Reading substitutions in an antibody against a bacterial transcriptional regulator

The target comes from a putative Methylococcaceae transcriptional regulator with C-terminal CBS domains: MRIGDILKNKRLSLGLTQQELENRSGVTQSMISKLEQGQAENISIDALRRLARALSCLTVDLLPEKDKIKK

The starting binder is an antibody Fv: VH: QVQLVQSGAEVKKPGASVKVSCKAFGYNFTRHHIHWVRQAPGQGLEWVGWIFPYNGTTRYAQKFQGRVTMTRDTSISTAYMELSRLRSDDTAVYYCARGLRIDHQTMASWGQGTMVTVSS VL: DIQMTQSPSSVSASVGDRVTIACQASQYIDNRLNWYQQRPGKAPQLLIYAASSLQSGVPSRFSGSGSGTDFTLTINSLQPEDFATYYCQQGGRAPLTFGGGTKLEIK

Binder residues carry H: (heavy) or L: (light), target residues have no prefix, and numbering is sequential along each chain. The heavy chain covers the target's Leu14, Gly15 and Leu16, and its CDR-H3 loop reaches Glu20, Arg24, Arg53 and Ser56. The light chain meets Arg53, the loop residues Cys57 and Leu58, and Asp61 in the following helix. All structures and binding outcomes here are computed, not measured. Each mutant is made from the baseline, the best design so far, and compared with it.

1. H:Arg101 forms a salt bridge with Glu20 and hydrogen-bonds through its backbone to Arg24, while L:Gly91 has no lasting contact. How does H:R101Y + L:G91S compare with the baseline? It is predicted to outperform it, and both substitutions carry forward. The tyrosine rests against Arg24, and the serine gains no steady partner. The salt bridge seems dispensable, but neither substitution can take sole credit.

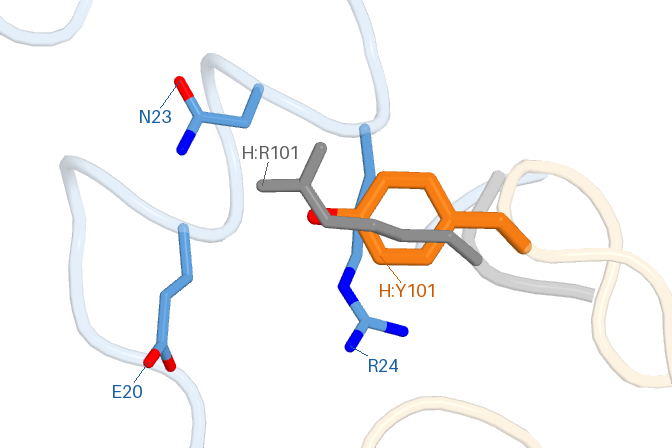
H:R101Y beside Glu20, Asn23 and Arg24, with the old side chain gray, the new one orange and target residues blue. Only one of the repeated predictions is pictured each time, with dashes for its possible hydrogen bonds; the description keeps to bonds found in a majority of the models.

2. H:Ile102 only grazes Arg24, Arg53 and Ala54. Would dropping H:I102T mean missing a better binder? No, predicted binding is about the same, so the baseline stays. Threonine grazes the same residues, suggesting that either branched side chain fits.

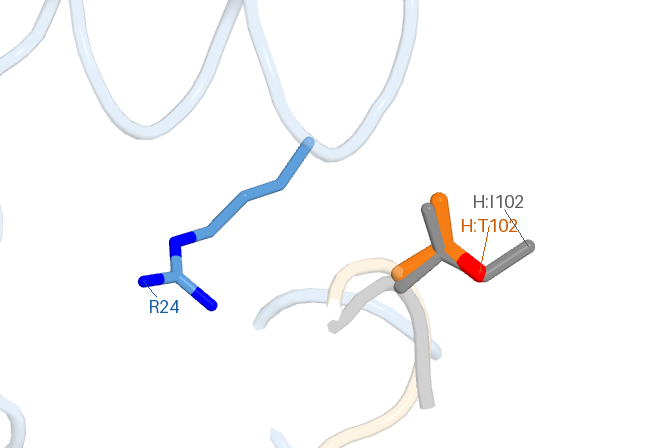
H:I102T beside Arg24.

3. H:Tyr101 lies against Arg24, and H:Gln105 against Ser56. Does H:Y101R + H:Q105G help or harm? It harms predicted binding. Arginine regains the Glu20 salt bridge, and H:His33 and L:Arg32 add hydrogen bonds, but glycine scarcely reaches Ser56. Lost packing or a looser CDR-H3 may outweigh those gains, though the substitutions are not tested separately.

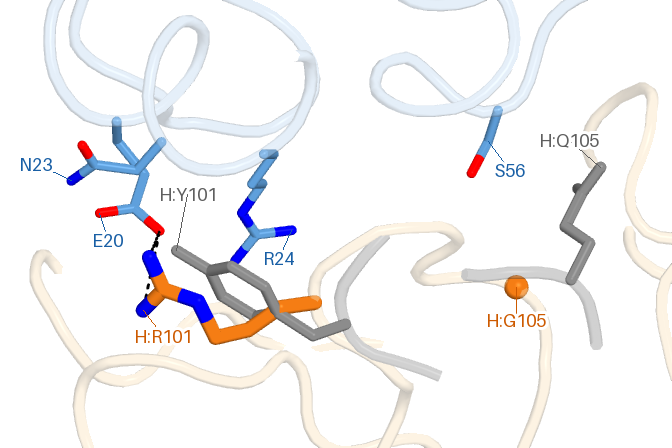
H:Y101R + H:Q105G beside Glu20, Asn23, Arg24 and Ser56.

4. L:Gly92, in CDR-L3, shares a backbone-to-backbone hydrogen bond with Leu58. How does L:G92Y fare against the baseline? It is predicted to fall far short, with no reliable binding position. Such a close backbone approach may leave no room for a ring.

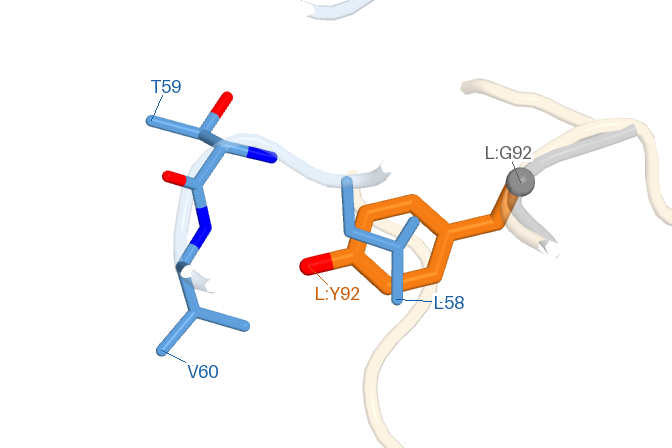
L:G92Y laid onto the baseline's pose, beside Leu58, Thr59 and Val60.

5. H:Phe52, in CDR-H2, sits against Leu14. Would skipping H:F52Q cost us a better binder? No, it is expected to bind similarly, and phenylalanine stays. Glutamine only brushes Leu14 and Leu16, so the aromatic contact appears nonessential.

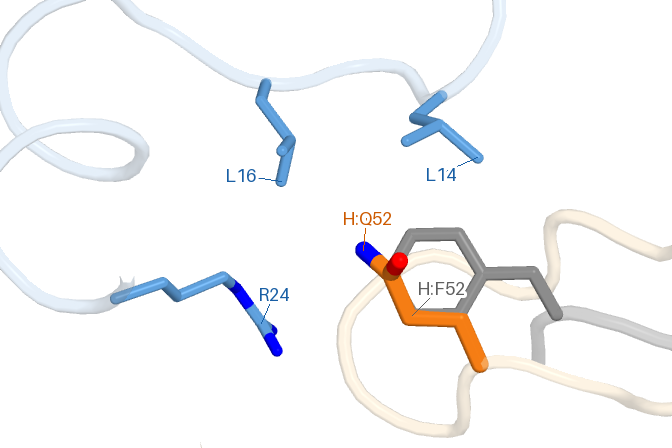
H:F52Q beside Leu14, Leu16 and Arg24.

6. H:Tyr101 contacts Arg24, while L:Arg32, in CDR-L1, lies along Arg53 and hydrogen-bonds to the Cys57 backbone. Is H:Y101E + L:R32D helpful or harmful? It is predicted to be very harmful, and no convincing complex emerges. Both substitutions put acids near target arginines, but opposite charges apparently cannot replace the original fit.

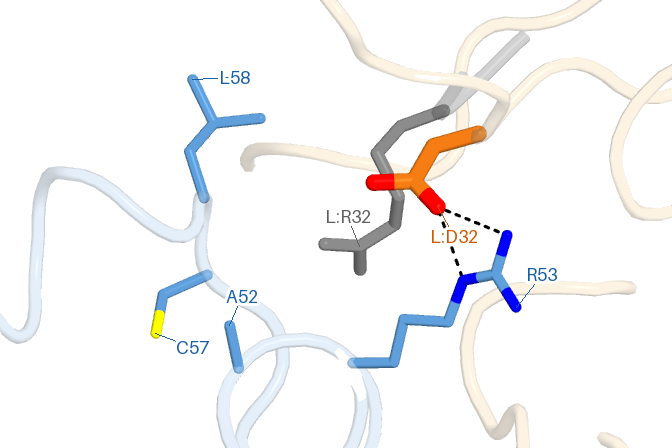
L:R32D beside Ala52, Arg53, Cys57 and Leu58.

7. The backbone of H:Arg31, in CDR-H1, hydrogen-bonds to Arg24, and H:Asp103 leans on Arg53. How does H:R31Y + H:D103P compare? Its computed binding is far poorer and its placement uncertain. Proline removes a negative charge near Arg53 and may distort CDR-H3, although the tyrosine could also contribute.

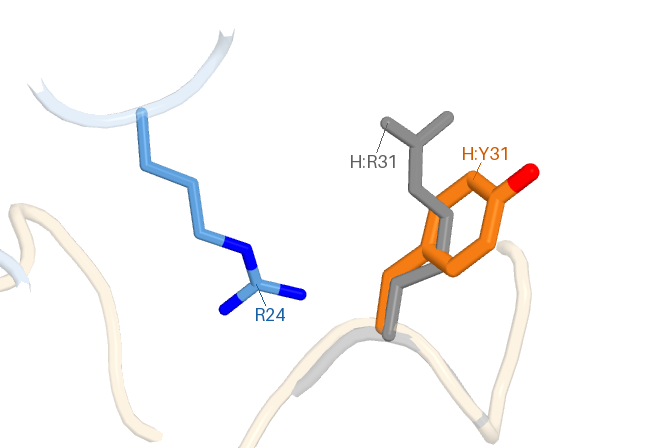
H:R31Y laid onto the baseline's pose, beside Arg24.

8. L:Arg93 rests on Leu58 and forms a salt bridge with Asp61. Would leaving out L:R93Y overlook an improvement? No, predicted binding drops sharply, leaving no dependable contacts to read. Tyrosine offers a packing surface but no positive charge, so the Asp61 pairing probably matters.

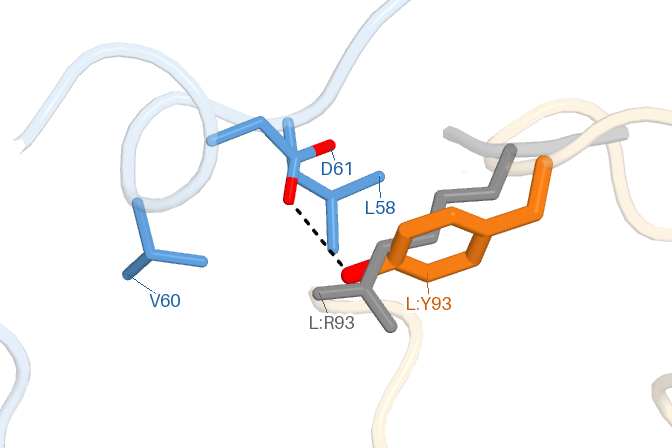
L:R93Y beside Leu58, Val60 and Asp61.

9. L:Arg32 holds Arg53 and Cys57, and L:Arg93 holds Leu58 and Asp61. Does L:R32D + L:R93L help or hurt? It badly hurts modelled binding, and the antibody has no clear position. Aspartate cannot donate arginine's hydrogen bond, and leucine cannot form its salt bridge; either loss could be responsible.

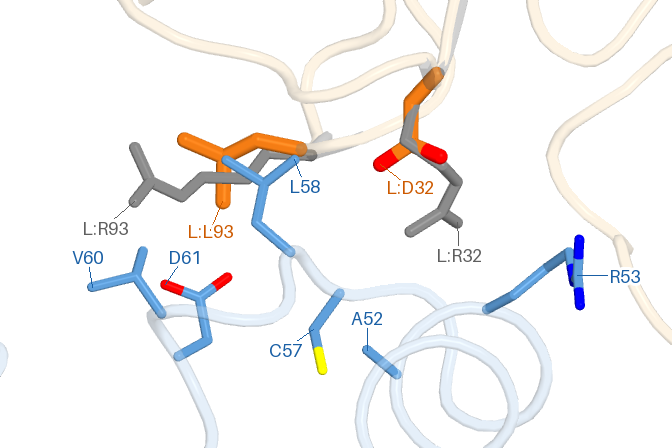
L:R32D + L:R93L laid onto the baseline's pose, beside Ala52, Arg53, Cys57, Leu58, Val60 and Asp61.

10. L:Gly92 bonds to the Leu58 backbone, next to the L:Arg93 pairing with Asp61. Where does L:G92A + L:R93S stand against the baseline? It is predicted to stand far below, without a trustworthy bound structure. Even a methyl group might crowd the target's loop, but losing the arginine could explain the result alone.

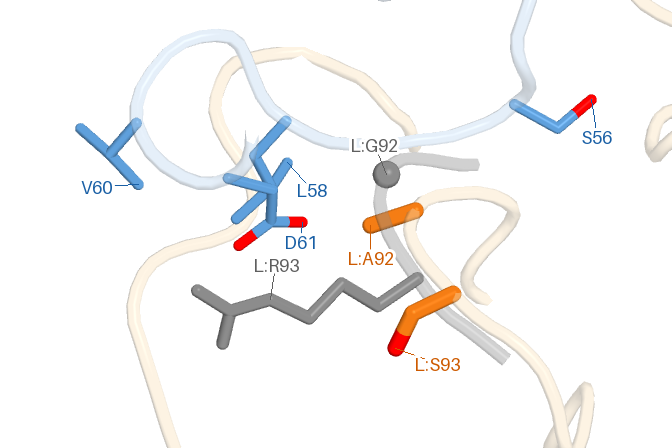
L:G92A + L:R93S beside Ser56, Leu58, Val60 and Asp61.

11. L:Arg32 engages Arg53 and Cys57, whereas L:Ala94 has no steady partner. Would discarding L:R32Q + L:A94G sacrifice a better binder? No, binding is expected to decline. Glutamine only skims Ala52, Arg53, Cys57 and Leu58, and glycine skims Ser56. Glutamine may be too short to replace arginine, and glycine may loosen CDR-L3.

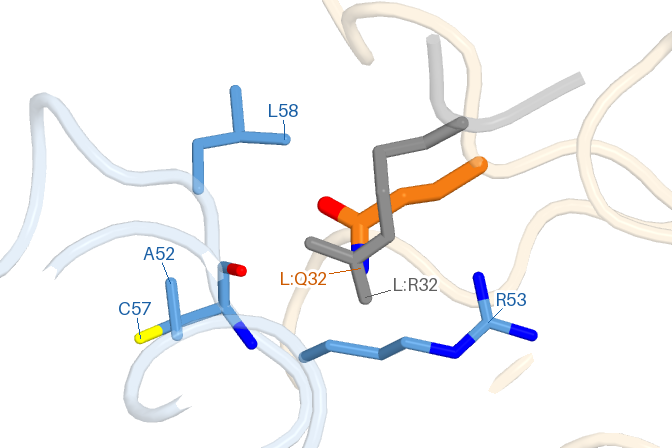
L:R32Q beside Ala52, Arg53, Cys57 and Leu58.

12. H:Ile102 lightly touches Arg24, Arg53 and Ala54, and L:Arg93 spans Leu58 and Asp61. Does H:I102W + L:R93H help or harm? It greatly harms predicted binding, and the interface cannot be placed reliably. Histidine, shorter and mostly neutral, probably serves Asp61 poorly, while tryptophan's bulk may add a separate cost.

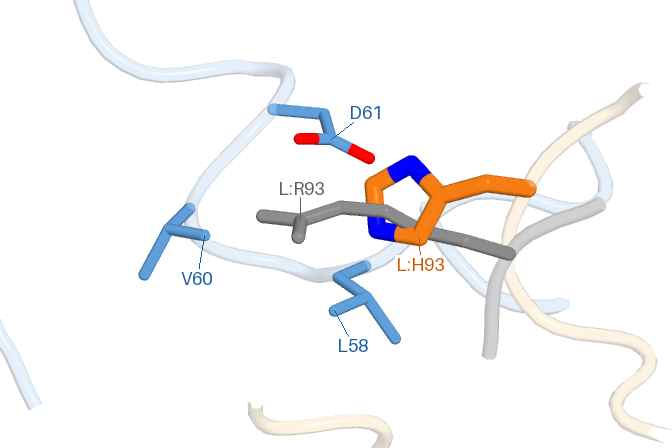
L:R93H beside Leu58, Val60 and Asp61.

13. H:His104 hydrogen-bonds to Arg24 and Ser56, and the H:Arg31 backbone also bonds to Arg24. How does H:R31E + H:H104Y perform against the baseline? Far worse in the prediction, which offers no credible arrangement. Tyrosine may be too large for histidine's bridging role, though the charge reversal in CDR-H1 clouds that reading.

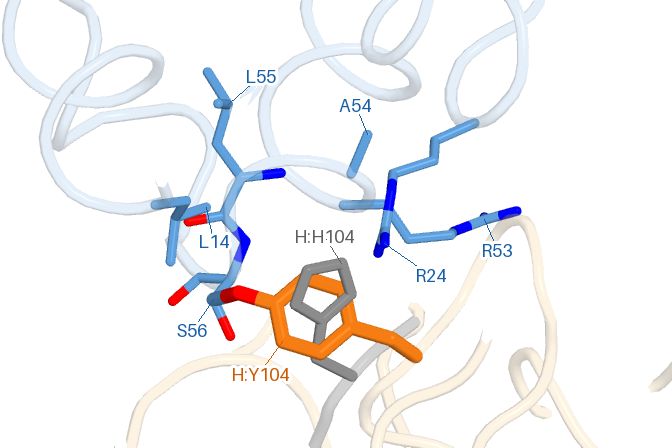
H:H104Y beside Leu14, Arg24, Arg53, Ala54, Leu55 and Ser56.

14. H:Tyr101 presses on Arg24, and L:Gly92 meets the Leu58 backbone. Would omitting H:Y101R + L:G92Y mean missing a gain? No, computed binding falls steeply, and the new contacts are uncertain. L:G92Y does likewise alone, so this says little about the arginine.

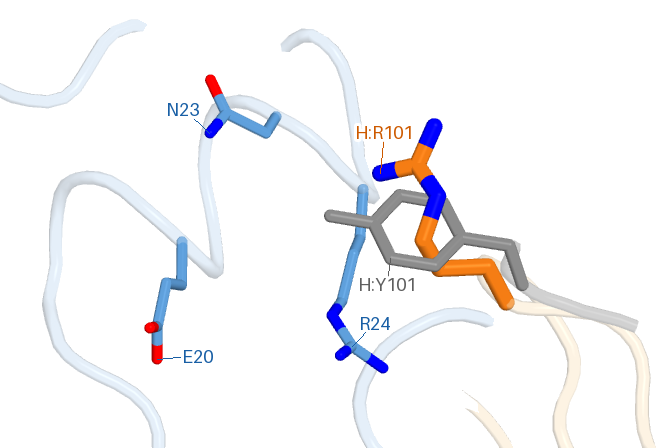
H:Y101R laid onto the baseline's pose, beside Glu20, Asn23 and Arg24.

15. H:Phe52 contacts Leu14, and H:Asp103 contacts Arg53. Is H:F52I + H:D103T a help or a hindrance? It hinders predicted binding. Both new residues keep those partners, but the antibody shifts. H:His33 gains a hydrogen bond to Arg24, while H:Arg31 loses its bond there, H:Tyr101 its packing, and H:His104 its bond to Ser56. The cost probably lies in this wider rearrangement.

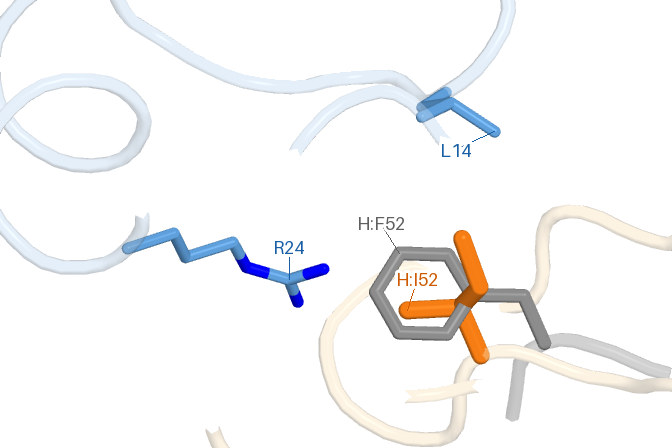
H:F52I beside Leu14 and Arg24.

16. L:Tyr28 brushes Leu58, and L:Arg32 meets Arg53 and the Cys57 backbone. How does L:Y28F + L:R32K compare? It is predicted to trail the baseline by a wide margin, with no well-defined complex. Lysine keeps the charge, so arginine's flat, hydrogen-bonding tip may be what counts, although the lost tyrosine hydroxyl could matter too.

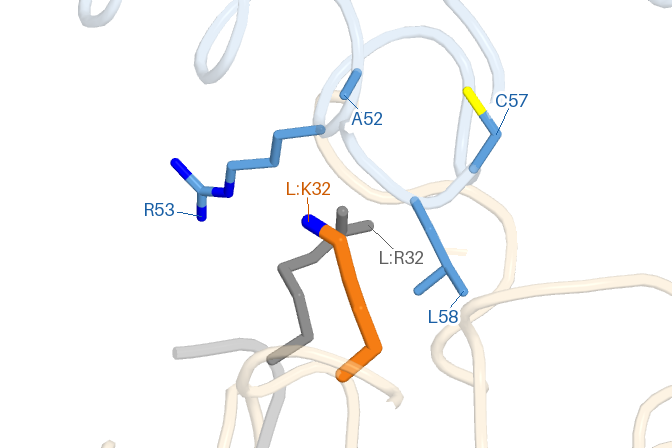
L:R32K beside Ala52, Arg53, Cys57 and Leu58.

17. H:Met107, in CDR-H3, makes no sustained target contact. Would dropping H:M107L mean missing a better binder? Yes, it is predicted to bind better and becomes the baseline. Leucine also lacks a steady contact, but H:His33 now hydrogen-bonds to the Leu14 backbone and H:Ile102 settles against Arg53. The effect is probably indirect, through the loop's shape.

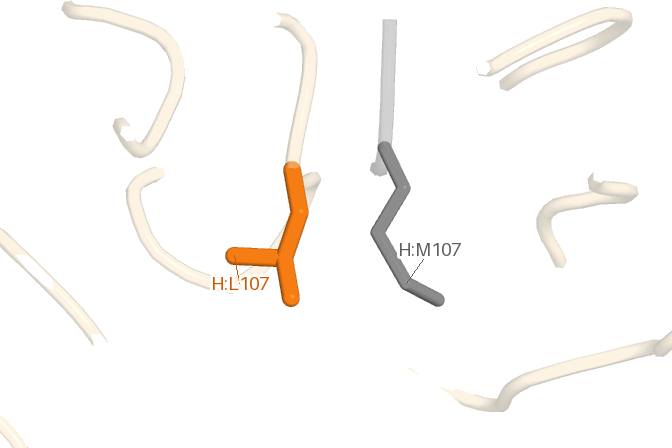
H:M107L, with no target residue close enough to draw.

18. H:His32 has no stable contact, while H:Tyr101 now lies against Glu20, Asn23 and Arg24, hydrogen-bonding to Glu20 and, through its backbone, Arg24. Does H:H32Y + H:Y101R help or harm? It helps predicted binding, and both substitutions are kept. H:Tyr32 grazes Arg24, H:Arg101 rests on Arg24 and bonds to the Asn23 backbone, and H:His33 gains a hydrogen bond to Arg24. Together they may improve the fit around this helix.

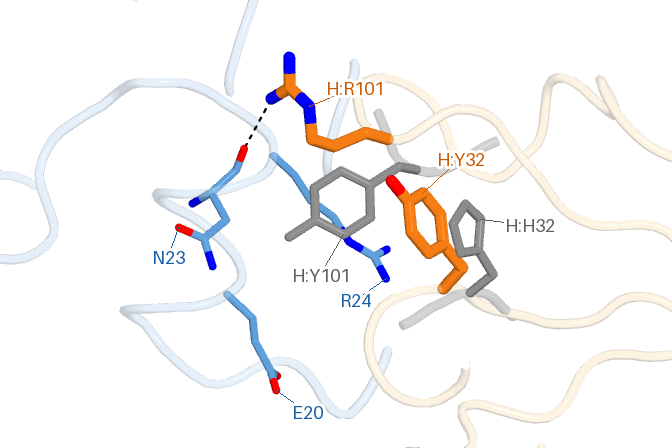
H:H32Y + H:Y101R beside Glu20, Asn23 and Arg24.

Mutant 18 is the best design overall: VH: QVQLVQSGAEVKKPGASVKVSCKAFGYNFTRYHIHWVRQAPGQGLEWVGWIFPYNGTTRYAQKFQGRVTMTRDTSISTAYMELSRLRSDDTAVYYCARGLRIDHQTLASWGQGTMVTVSS VL: DIQMTQSPSSVSASVGDRVTIACQASQYIDNRLNWYQQRPGKAPQLLIYAASSLQSGVPSRFSGSGSGTDFTLTINSLQPEDFATYYCQQSGRAPLTFGGGTKLEIK

It differs from the start by H:H32Y + H:M107L + L:G91S and is predicted to bind far better, with a confidently modelled interface. None of these three residues makes a firm target contact, so they may work by positioning their neighbours.

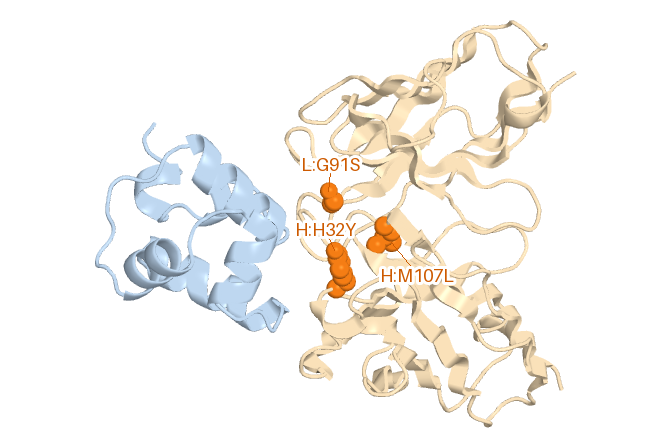
The final complex, with the target pale blue, the binder pale orange and side chains that differ from the start as orange spheres.

What does this target want from a binder? On the light chain, the predictions favor L:Gly92 for a close backbone approach to Cys57 and Leu58, L:Arg93 for a positive charge at Asp61, and L:Arg32 for hydrogen bonds to the Arg53 and Cys57 backbones. Every mutant altering one of these fares worse, although L:Arg32 is never changed alone.

On the heavy chain, the favored design surrounds Leu14 with the rings of H:His33, H:Trp50 and H:His104, offers Arg24 hydrogen bonds from CDR-H1, and places H:Asp103 at Arg53 and H:His104 and H:Gln105 at Ser56. Leucine is preferred to methionine at H:107. Arginine and tyrosine both appear in improved designs at H:101, while H:52 tolerates glutamine and H:102 threonine.

The predictions argue most directly against bulk at L:92 and against removing the charge at L:93. From paired substitutions only, they also discourage replacing H:103 through H:105, or adding acids simply because target arginines lie nearby.